# Designing a minibinder against Brevibacillus FliS

The surface this binder covers on the Brevibacillus flagellar protein FliS is built mostly from helices, with leucines and phenylalanines lying among charged and polar side chains. A 63-residue minibinder spreads three helices across it.

Target sequence: MTEPLHDVQPVTMSSQAFLILCRLYDGCYDELKQNEQLRELVESIGDMLLAGVETLEKQEIKPKTITFPLTVQQAFFVRRLVVELLAQAPAGNDDKTTRWLQECLTALSGGGASADAKADAH

Starting binder: PSEDEIFAAMFGMTGEQFNELLEKAGEKMLEAPEKDKDLIQNADSEESMNRLIELLLRLFKRQ

Predicted starting complex, target first:
């Protein structure tokens, strides 16, 4: 079945950032899935993330980076989740997790959003 | 309209409904990192990556 969704876009990030994104997404998955309007989108993102985890699991030497496909709608939604998480994180929490999430945000914004414009708001 | 409002409208939601959903999701995502902090902080080691992969496979297959 071919859906009327637009082209998938490759998203590339470090394998560590990807795994952290997956862990965080799982933390909110049940909450998101309860929304009937978004359930299909939420489940489709989960399927793509699971496929990525399986790809890494199969490799004896884990690659430094992973590339996985997201539609524009999927990428936007995941990006908004990361932004929300970063906005809620305690101030001054600048550990490795925060840096990997900022990497996720950059990778998810590669379709045209300018991270520099957000930085200028400070 | 904002990007959030445009996205929400594609799914039959108001911007307010979408923002409330994002807020709740953020709360849930913050709970997850606290439970797995040691594993996440050491994710740059191959052993910790393998443990995280195994954890995620159990979690996702439960869905």
């Amino acid at each position: 079945m071919t859906e009327p969704l637009h082209d998938v876009q490759p998203v590339t990030m470090s394998s560590q950032a990807f795994l952290i994104l997956c862990r965080l997404y799982d933390g909110c998955y049940d909450e998101l899935k309860q929304n009937e309007q978004l359930r299909e989108l939420v489940e489709s993102i989960g399927d793509m993330l699971l496929a990525g985890v399986e790809t890494l699991e199969k490799q004896e030497i884990k690659p430094k980076t992973i590339t996985f496909p997201l539609t524009v709608q999927q990428a936007f939604f995941v990006r908004r989740l990361v932004v929300e998480l970063l906005a809620q994180a305690p101030a001054g929490n600048d550990d490795k997790t925060t840096r990997w999430l900022q990497e996720c945000l950059t990778a998810l914004s590669g379709g045209g959003a300018s991270a520099d414009a957000k930085a200028d708001a400070h | 309209p904002s990007e959030d409002e445009i996205f929400a409208a594609m799914f039959g939601m108001t911007g307010e409904q979408f923002n409330e959903l994002l807020e709740k999701a953020g709360e849930k995502m913050l709970e997850a990192p606290e439970k797995d902090k040691d594993l996440i902080q050491n994710a740059d080691s191959e052993e910790s990556m393998n443990r995280l992969i195994e954890l995620l496979l159990r979690l996702f297959k439960r869905q």

Each trial applies script-chosen replacements to the incumbent, the best binder so far, and they carry forward only if the result ranks better. All structures and outcomes here are computational predictions, judged at the interface, and none is measured.

Trial 1. D36H/N50Q ranks about level with the starting design. In binder helix 2, histidine trades the aspartate's salt bridge to target R23 for a hydrogen bond and close contact. In helix 3, the longer Q50 hydrogen-bonds to target K62. The gains and losses may cancel.

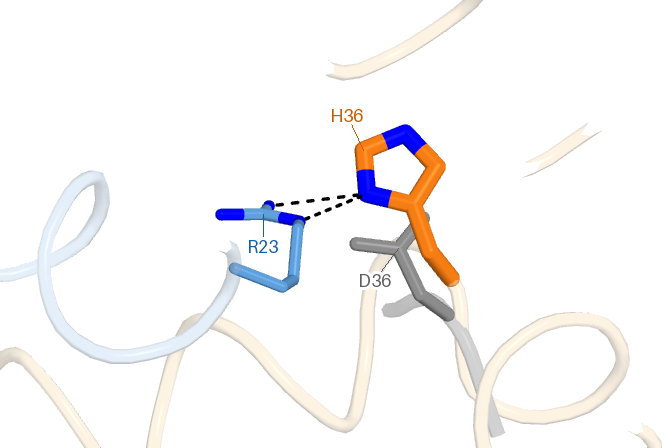
D36H beside target R23, with the old side chain gray, the new one orange and target residues blue. Dashes in these pictures mark polar contacts in a single prediction; the description keeps to bonds found in a majority of the models.

Trial 2. E23K/E46D/F60I leaves computed binding essentially unchanged. In helix 3, F60 lies against target C22, D26, L49 and L50, whereas isoleucine reaches only L50, so the ring appears dispensable. Binder position 23 bonds to target Q88 through its backbone, which lysine preserves, and position 46 has little contact to lose.

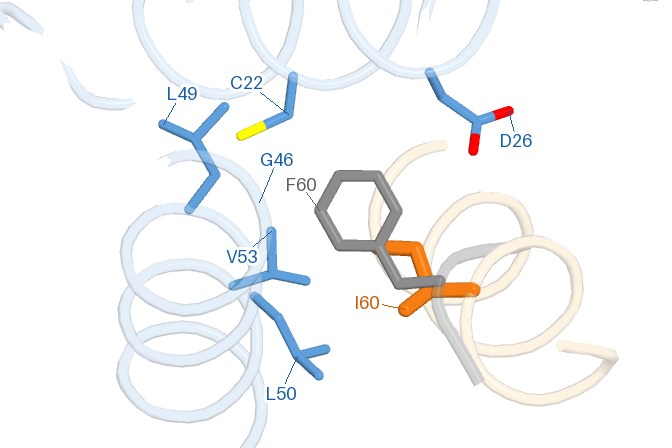
F60I among target C22, D26, L49 and L50.

Trial 3. K35T/L56I makes no real difference to the ranking. Binder position 35 has no lasting contact with either side chain. In helix 3, I56 meets the same target residues as leucine (L19, C22, R23 and V53), as might be expected of an equally sized hydrophobic group.

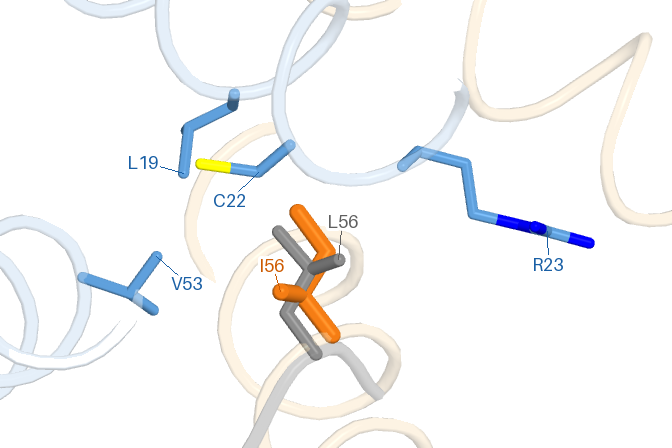
L56I with target L19, C22, R23 and V53.

Trial 4. E3F/G26S/K28T ranks worse. Binder F3 still rests on target F76, and T28 keeps target C28 while hydrogen-bonding to E31. Serine adds a side chain where helix 2 skims target E84, L85 and Q88. It bonds to Q88, but the backbone of binder E27 stops doing so, which may signal crowding.

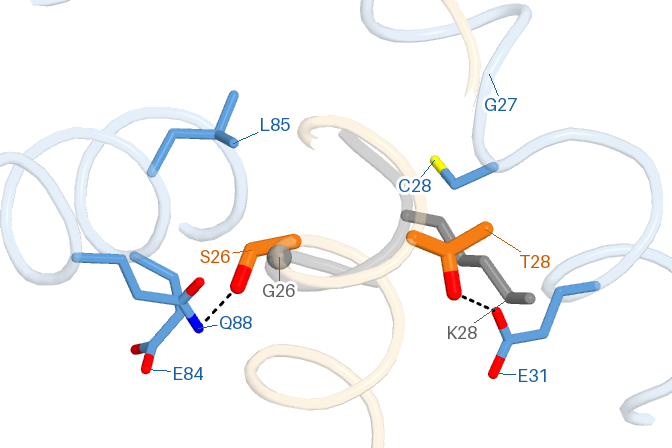
K28T and G26S with target C28, E31, E84, L85 and Q88.

Trial 5. With F18E/L30I, computed binding goes down. In helix 2, F18 gives up target F76 and F77, and the glutamate forms a salt bridge with target R80. Binder I30 loses target A89, and helix 1 shifts its contacts. An ion pair is plausibly a poor substitute for clustered aromatic rings, though either replacement could contribute.

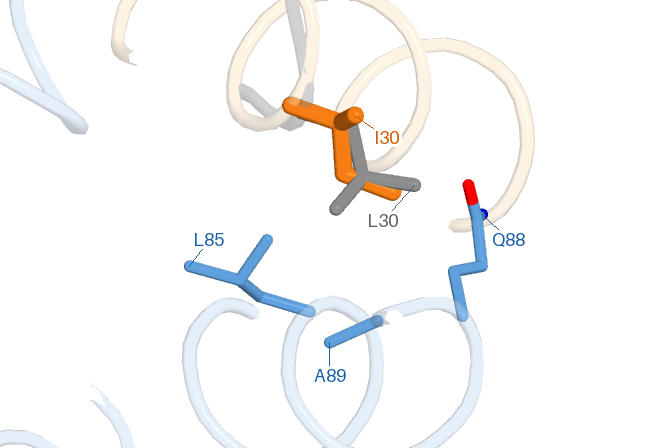
L30I beside target L85, Q88 and A89.

Trial 6. E23P/K35R/K61R ranks about the same. Binder P23 keeps the backbone bond to target Q88 and touches E84, while binder R35 stays off the interface. Near the end of helix 3, R61 gains target L50 and a salt bridge to E54. These added contacts bring no evident benefit.

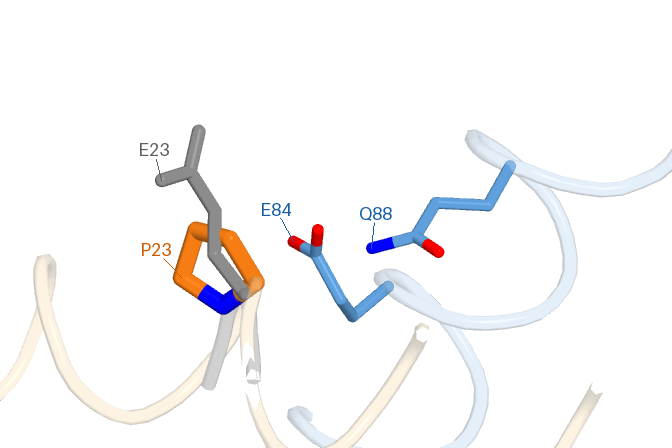
E23P with target E84 and Q88.

Trial 7. Computed binding holds steady with E23K/Q41E. Lysine again preserves the backbone bond to target Q88. Late in helix 2, Q41 only grazes target K96, and its replacement sits near the likewise negative target D95. Any repulsion seems mild, perhaps because this position is so loosely engaged.

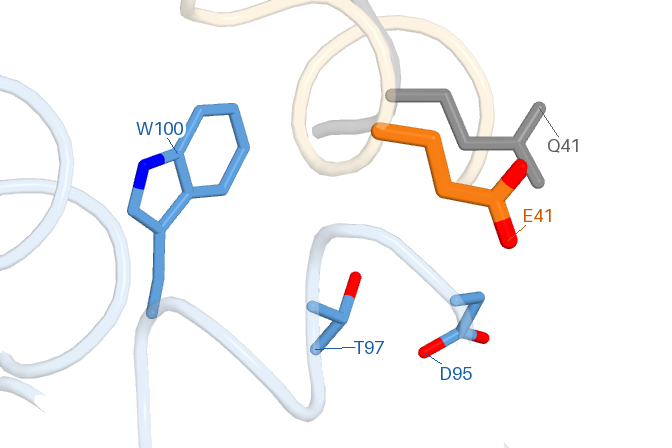
Q41E near target D95, T97 and W100.

Trial 8. F11Q/E27T roughly ties with the incumbent. In helix 1, F11 contacts target L38, L41 and Q73. Glutamine keeps L38 and hydrogen-bonds to Q73, while binder F7 picks up L41. Binder T27 adds a hydrogen bond to target Q88. Together these may compensate for the missing ring.

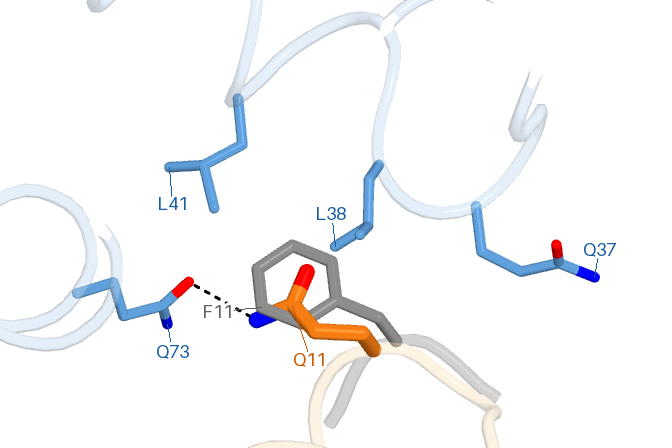
F11Q among target Q37, L38, L41 and Q73.

Trial 9. F18P/E23Q/F60V lowers computed binding. Proline, which tends to disturb helices, abandons target F76 and F77. Binder Q23 keeps its backbone bond, and V60 retains only target L50. Since isoleucine shed the same contacts without penalty in trial 2, losing binder F18 is the likelier cause, echoing trial 5.

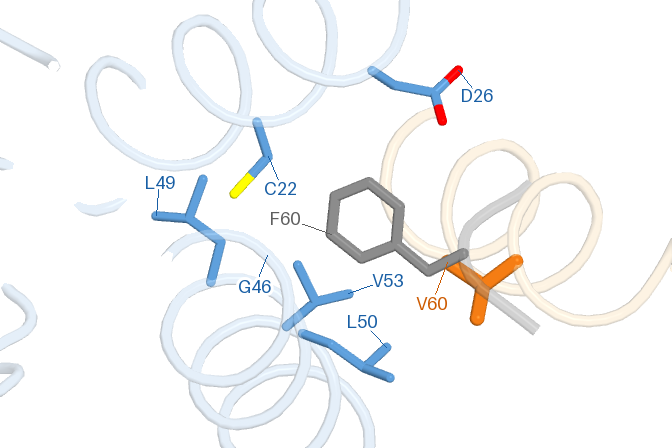
F60V among target C22, D26, L49 and L50.

Trial 10. K24R/R62Q/Q63H ranks better and becomes the incumbent. In helix 2, arginine adds a salt bridge to the contact lysine made with target E31. At the binder's tail, H63 keeps target D26 and Y29 and gains a hydrogen bond to D30, while binder position 62 stays unengaged. Better pairing with this acidic stretch probably helps, though no replacement is tested alone.

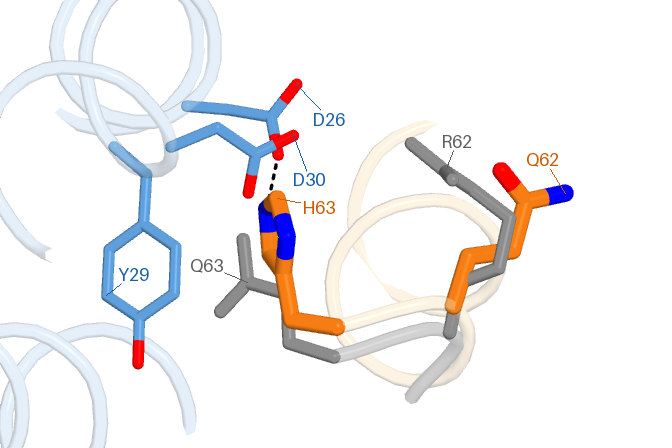
Q63H and R62Q with target D26, Y29 and D30.

Trial 11. I53F/L56W ranks worse than the new incumbent. Both replacements enlarge side chains on helix 3. Binder F53 adds target V53 to its neighbours, while W56 leaves target L19, reaches L50 and bonds to the backbone of C22. Binder I40 also loses target R23, suggesting that the extra bulk unsettles nearby packing.

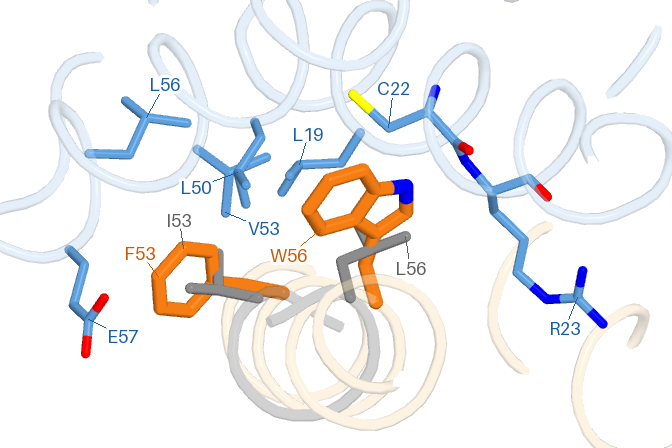
L56W and I53F with target L19, C22, R23, L50, V53, L56 and E57.

Trial 12. Computed binding goes up with N19Q/M49E/L56I, and all three carry forward. Binder position 19 still only brushes target R80, and I56 keeps leucine's partners. In helix 3, E49 loses target Q16 but stays against L19 and K62. A negative charge may suit that lysine, but no salt bridge appears, and the contacts do not clearly explain the gain.

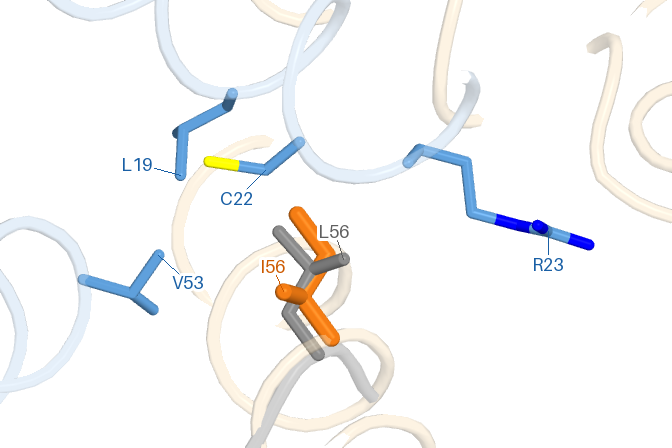
L56I against target L19, C22, R23 and V53.

Trial 13. E23G/L55Q/L59Y ranks far worse. On helix 3, Q55 loses leucine's faint contact with target R23, and Y59 keeps target D26 but also lets go of R23. Glycine preserves the backbone bond to target Q88, yet may loosen helix 2. Either that flexibility or poorer packing around the arginine could underlie the drop.

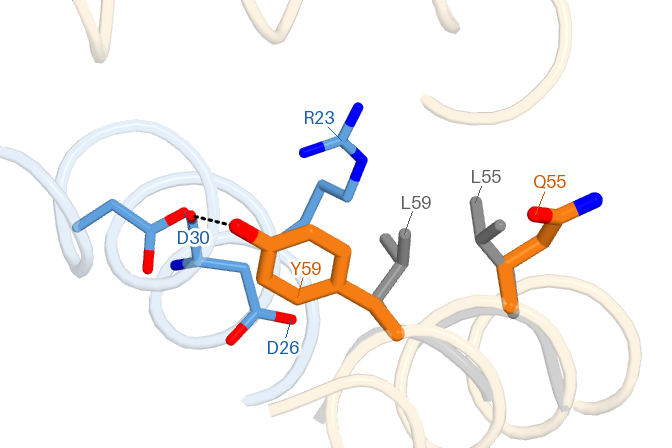
L59Y and L55Q near target R23, D26 and D30.

Trial 14. G26H/D44F sends computed binding sharply down. Histidine presses against target E84, L85 and Q88, and binder E23 and E27 both lose their backbone bonds to Q88. As in trial 4, glycine seems to permit a close approach. In the loop after helix 2, F44 also forfeits the salt bridge to target K96 and contact with W100.

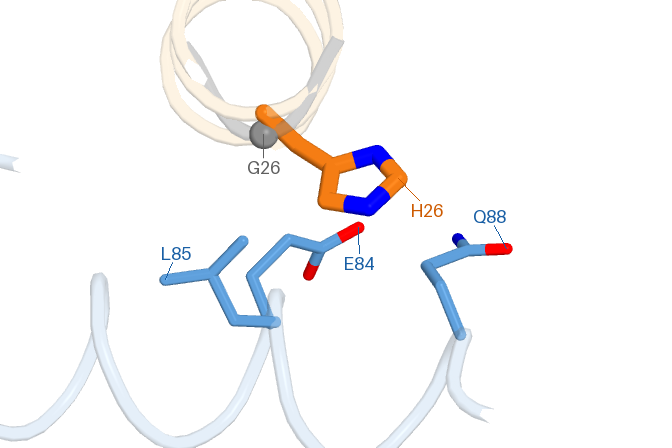
G26H facing target E84, L85 and Q88.

Trial 15. N50Q/F60M ranks better and takes over as incumbent. Binder Q50, like the asparagine before it, scarcely reaches target K62. Methionine gives up target C22, keeps D26, L49 and L50, and adds G46. Its long, flexible chain may fit this patch better than a ring or a short branch, although binder E49 also gains a hydrogen bond to target Q16.

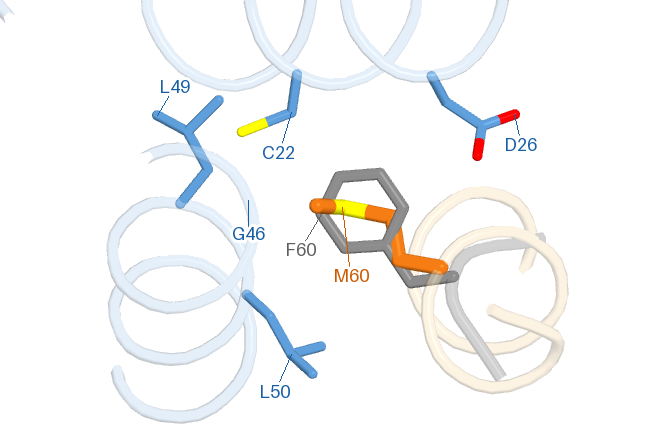
F60M among target C22, D26, G46, L49 and L50.

Trial 16. Computed binding falls with D36S/K61P. Serine exchanges the salt bridge to target R23 for a hydrogen bond. Proline touches target L50 but may distort the end of helix 3, where binder M60 loses target L49. Either change could be responsible.

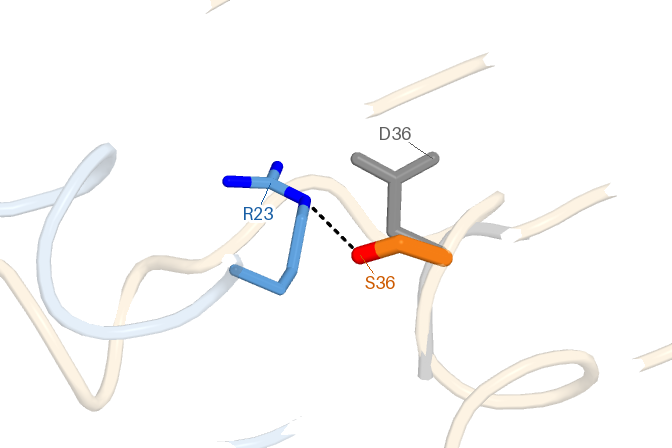
D36S beside target R23.

Trial 17. F11I/E23N/L52Y ranks far below the incumbent. Binder I11 keeps target L38 but loses Q37, L41 and Q73, without the hydrogen bond glutamine supplied in trial 8. Binder N23 retains its backbone bond. In helix 3, Y52 extends beyond target L19 to I20 and R23, while binder I40 loses R23. Lost packing and crowding may both contribute.

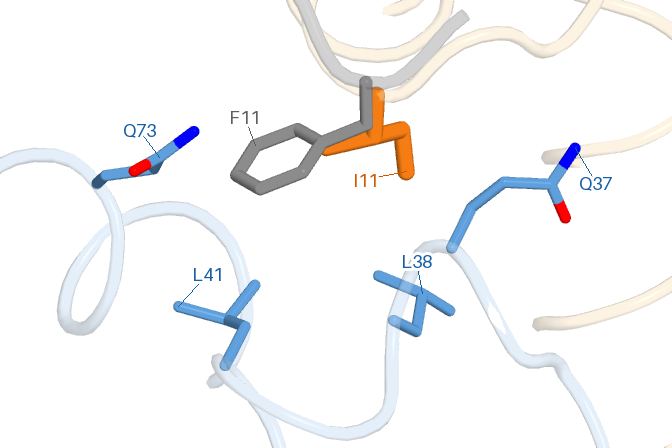
F11I among target Q37, L38, L41 and Q73.

Trial 18. K35E/D36S ranks worse. Binder position 35 still makes no stable contact, and S36 again substitutes a hydrogen bond for the salt bridge to target R23. Binder A43 and D44 also lose target W100. Serine is the common suspect here and in trial 16, but histidine was tolerated in trial 1, so size may matter alongside charge.

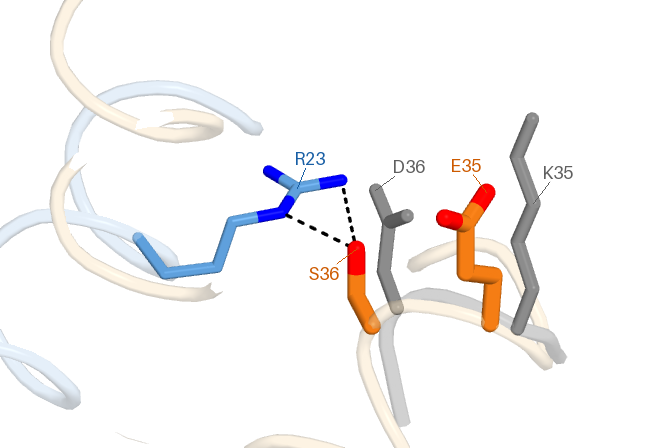
D36S and K35E with target R23.

Trial 19. E27K/P33M raises computed binding, and both replacements are kept. Binder K27 maintains the backbone bond to target Q88. Further along helix 2, the incumbent's P33 merely skims target R23, whereas methionine settles against target L24 and L85. Bridging those leucines is the likeliest benefit, and removing proline may also steady the helix.

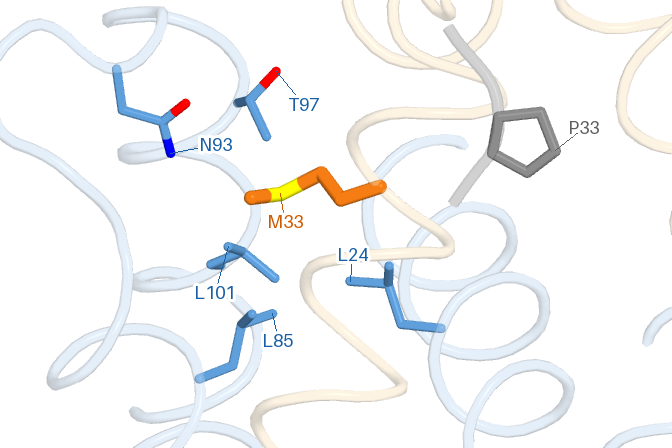
P33M with target L24, L85, N93, T97 and L101, the old binder laid onto the new pose.

The design from trial 19 is the best overall. It carries N19Q/K24R/E27K/P33M/M49E/N50Q/L56I/F60M/R62Q/Q63H, ranks far better than the start and has a confidently predicted interface.

Final binder: PSEDEIFAAMFGMTGEQFQELLERAGKKMLEAMEKDKDLIQNADSEESEQRLIELILRLMKQH

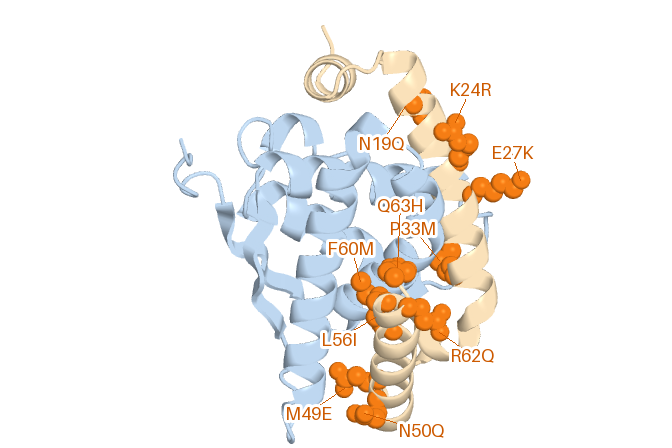
The final complex, with the target pale blue, the binder pale orange and side chains that differ from the start as orange spheres.

What FliS wants from a binder has to be inferred, since every trial combines replacements. The predictions favor a hydrophobic face with well-matched shapes. Binder F7 and F18 meet target F76 and F77, binder M29 and M33 span target L24 and L85, and a flexible M60 reaches target L49 and L50. Leucine or isoleucine suits binder positions 52, 53, 56 and 59, while position 11 accepts phenylalanine or glutamine, both of which reach target Q73.

Around that face, the predictions favor complementary polar groups: binder R24 with target E31, binder D36 with target R23, binder D44 with target K96, and binder H63 with target D26. Glycine at binder position 26 appears to leave room for the backbone at 23 and 27 to bond to target Q88, and those two positions tolerate varied side chains.

The changes to avoid are those seen in lower-ranked designs: enlarging binder G26, removing F18, shrinking D36 to serine, giving up the charge at 44, and introducing bulky aromatics or proline along helix 3. In these models, new contacts often fail to help when they come at the cost of existing ones.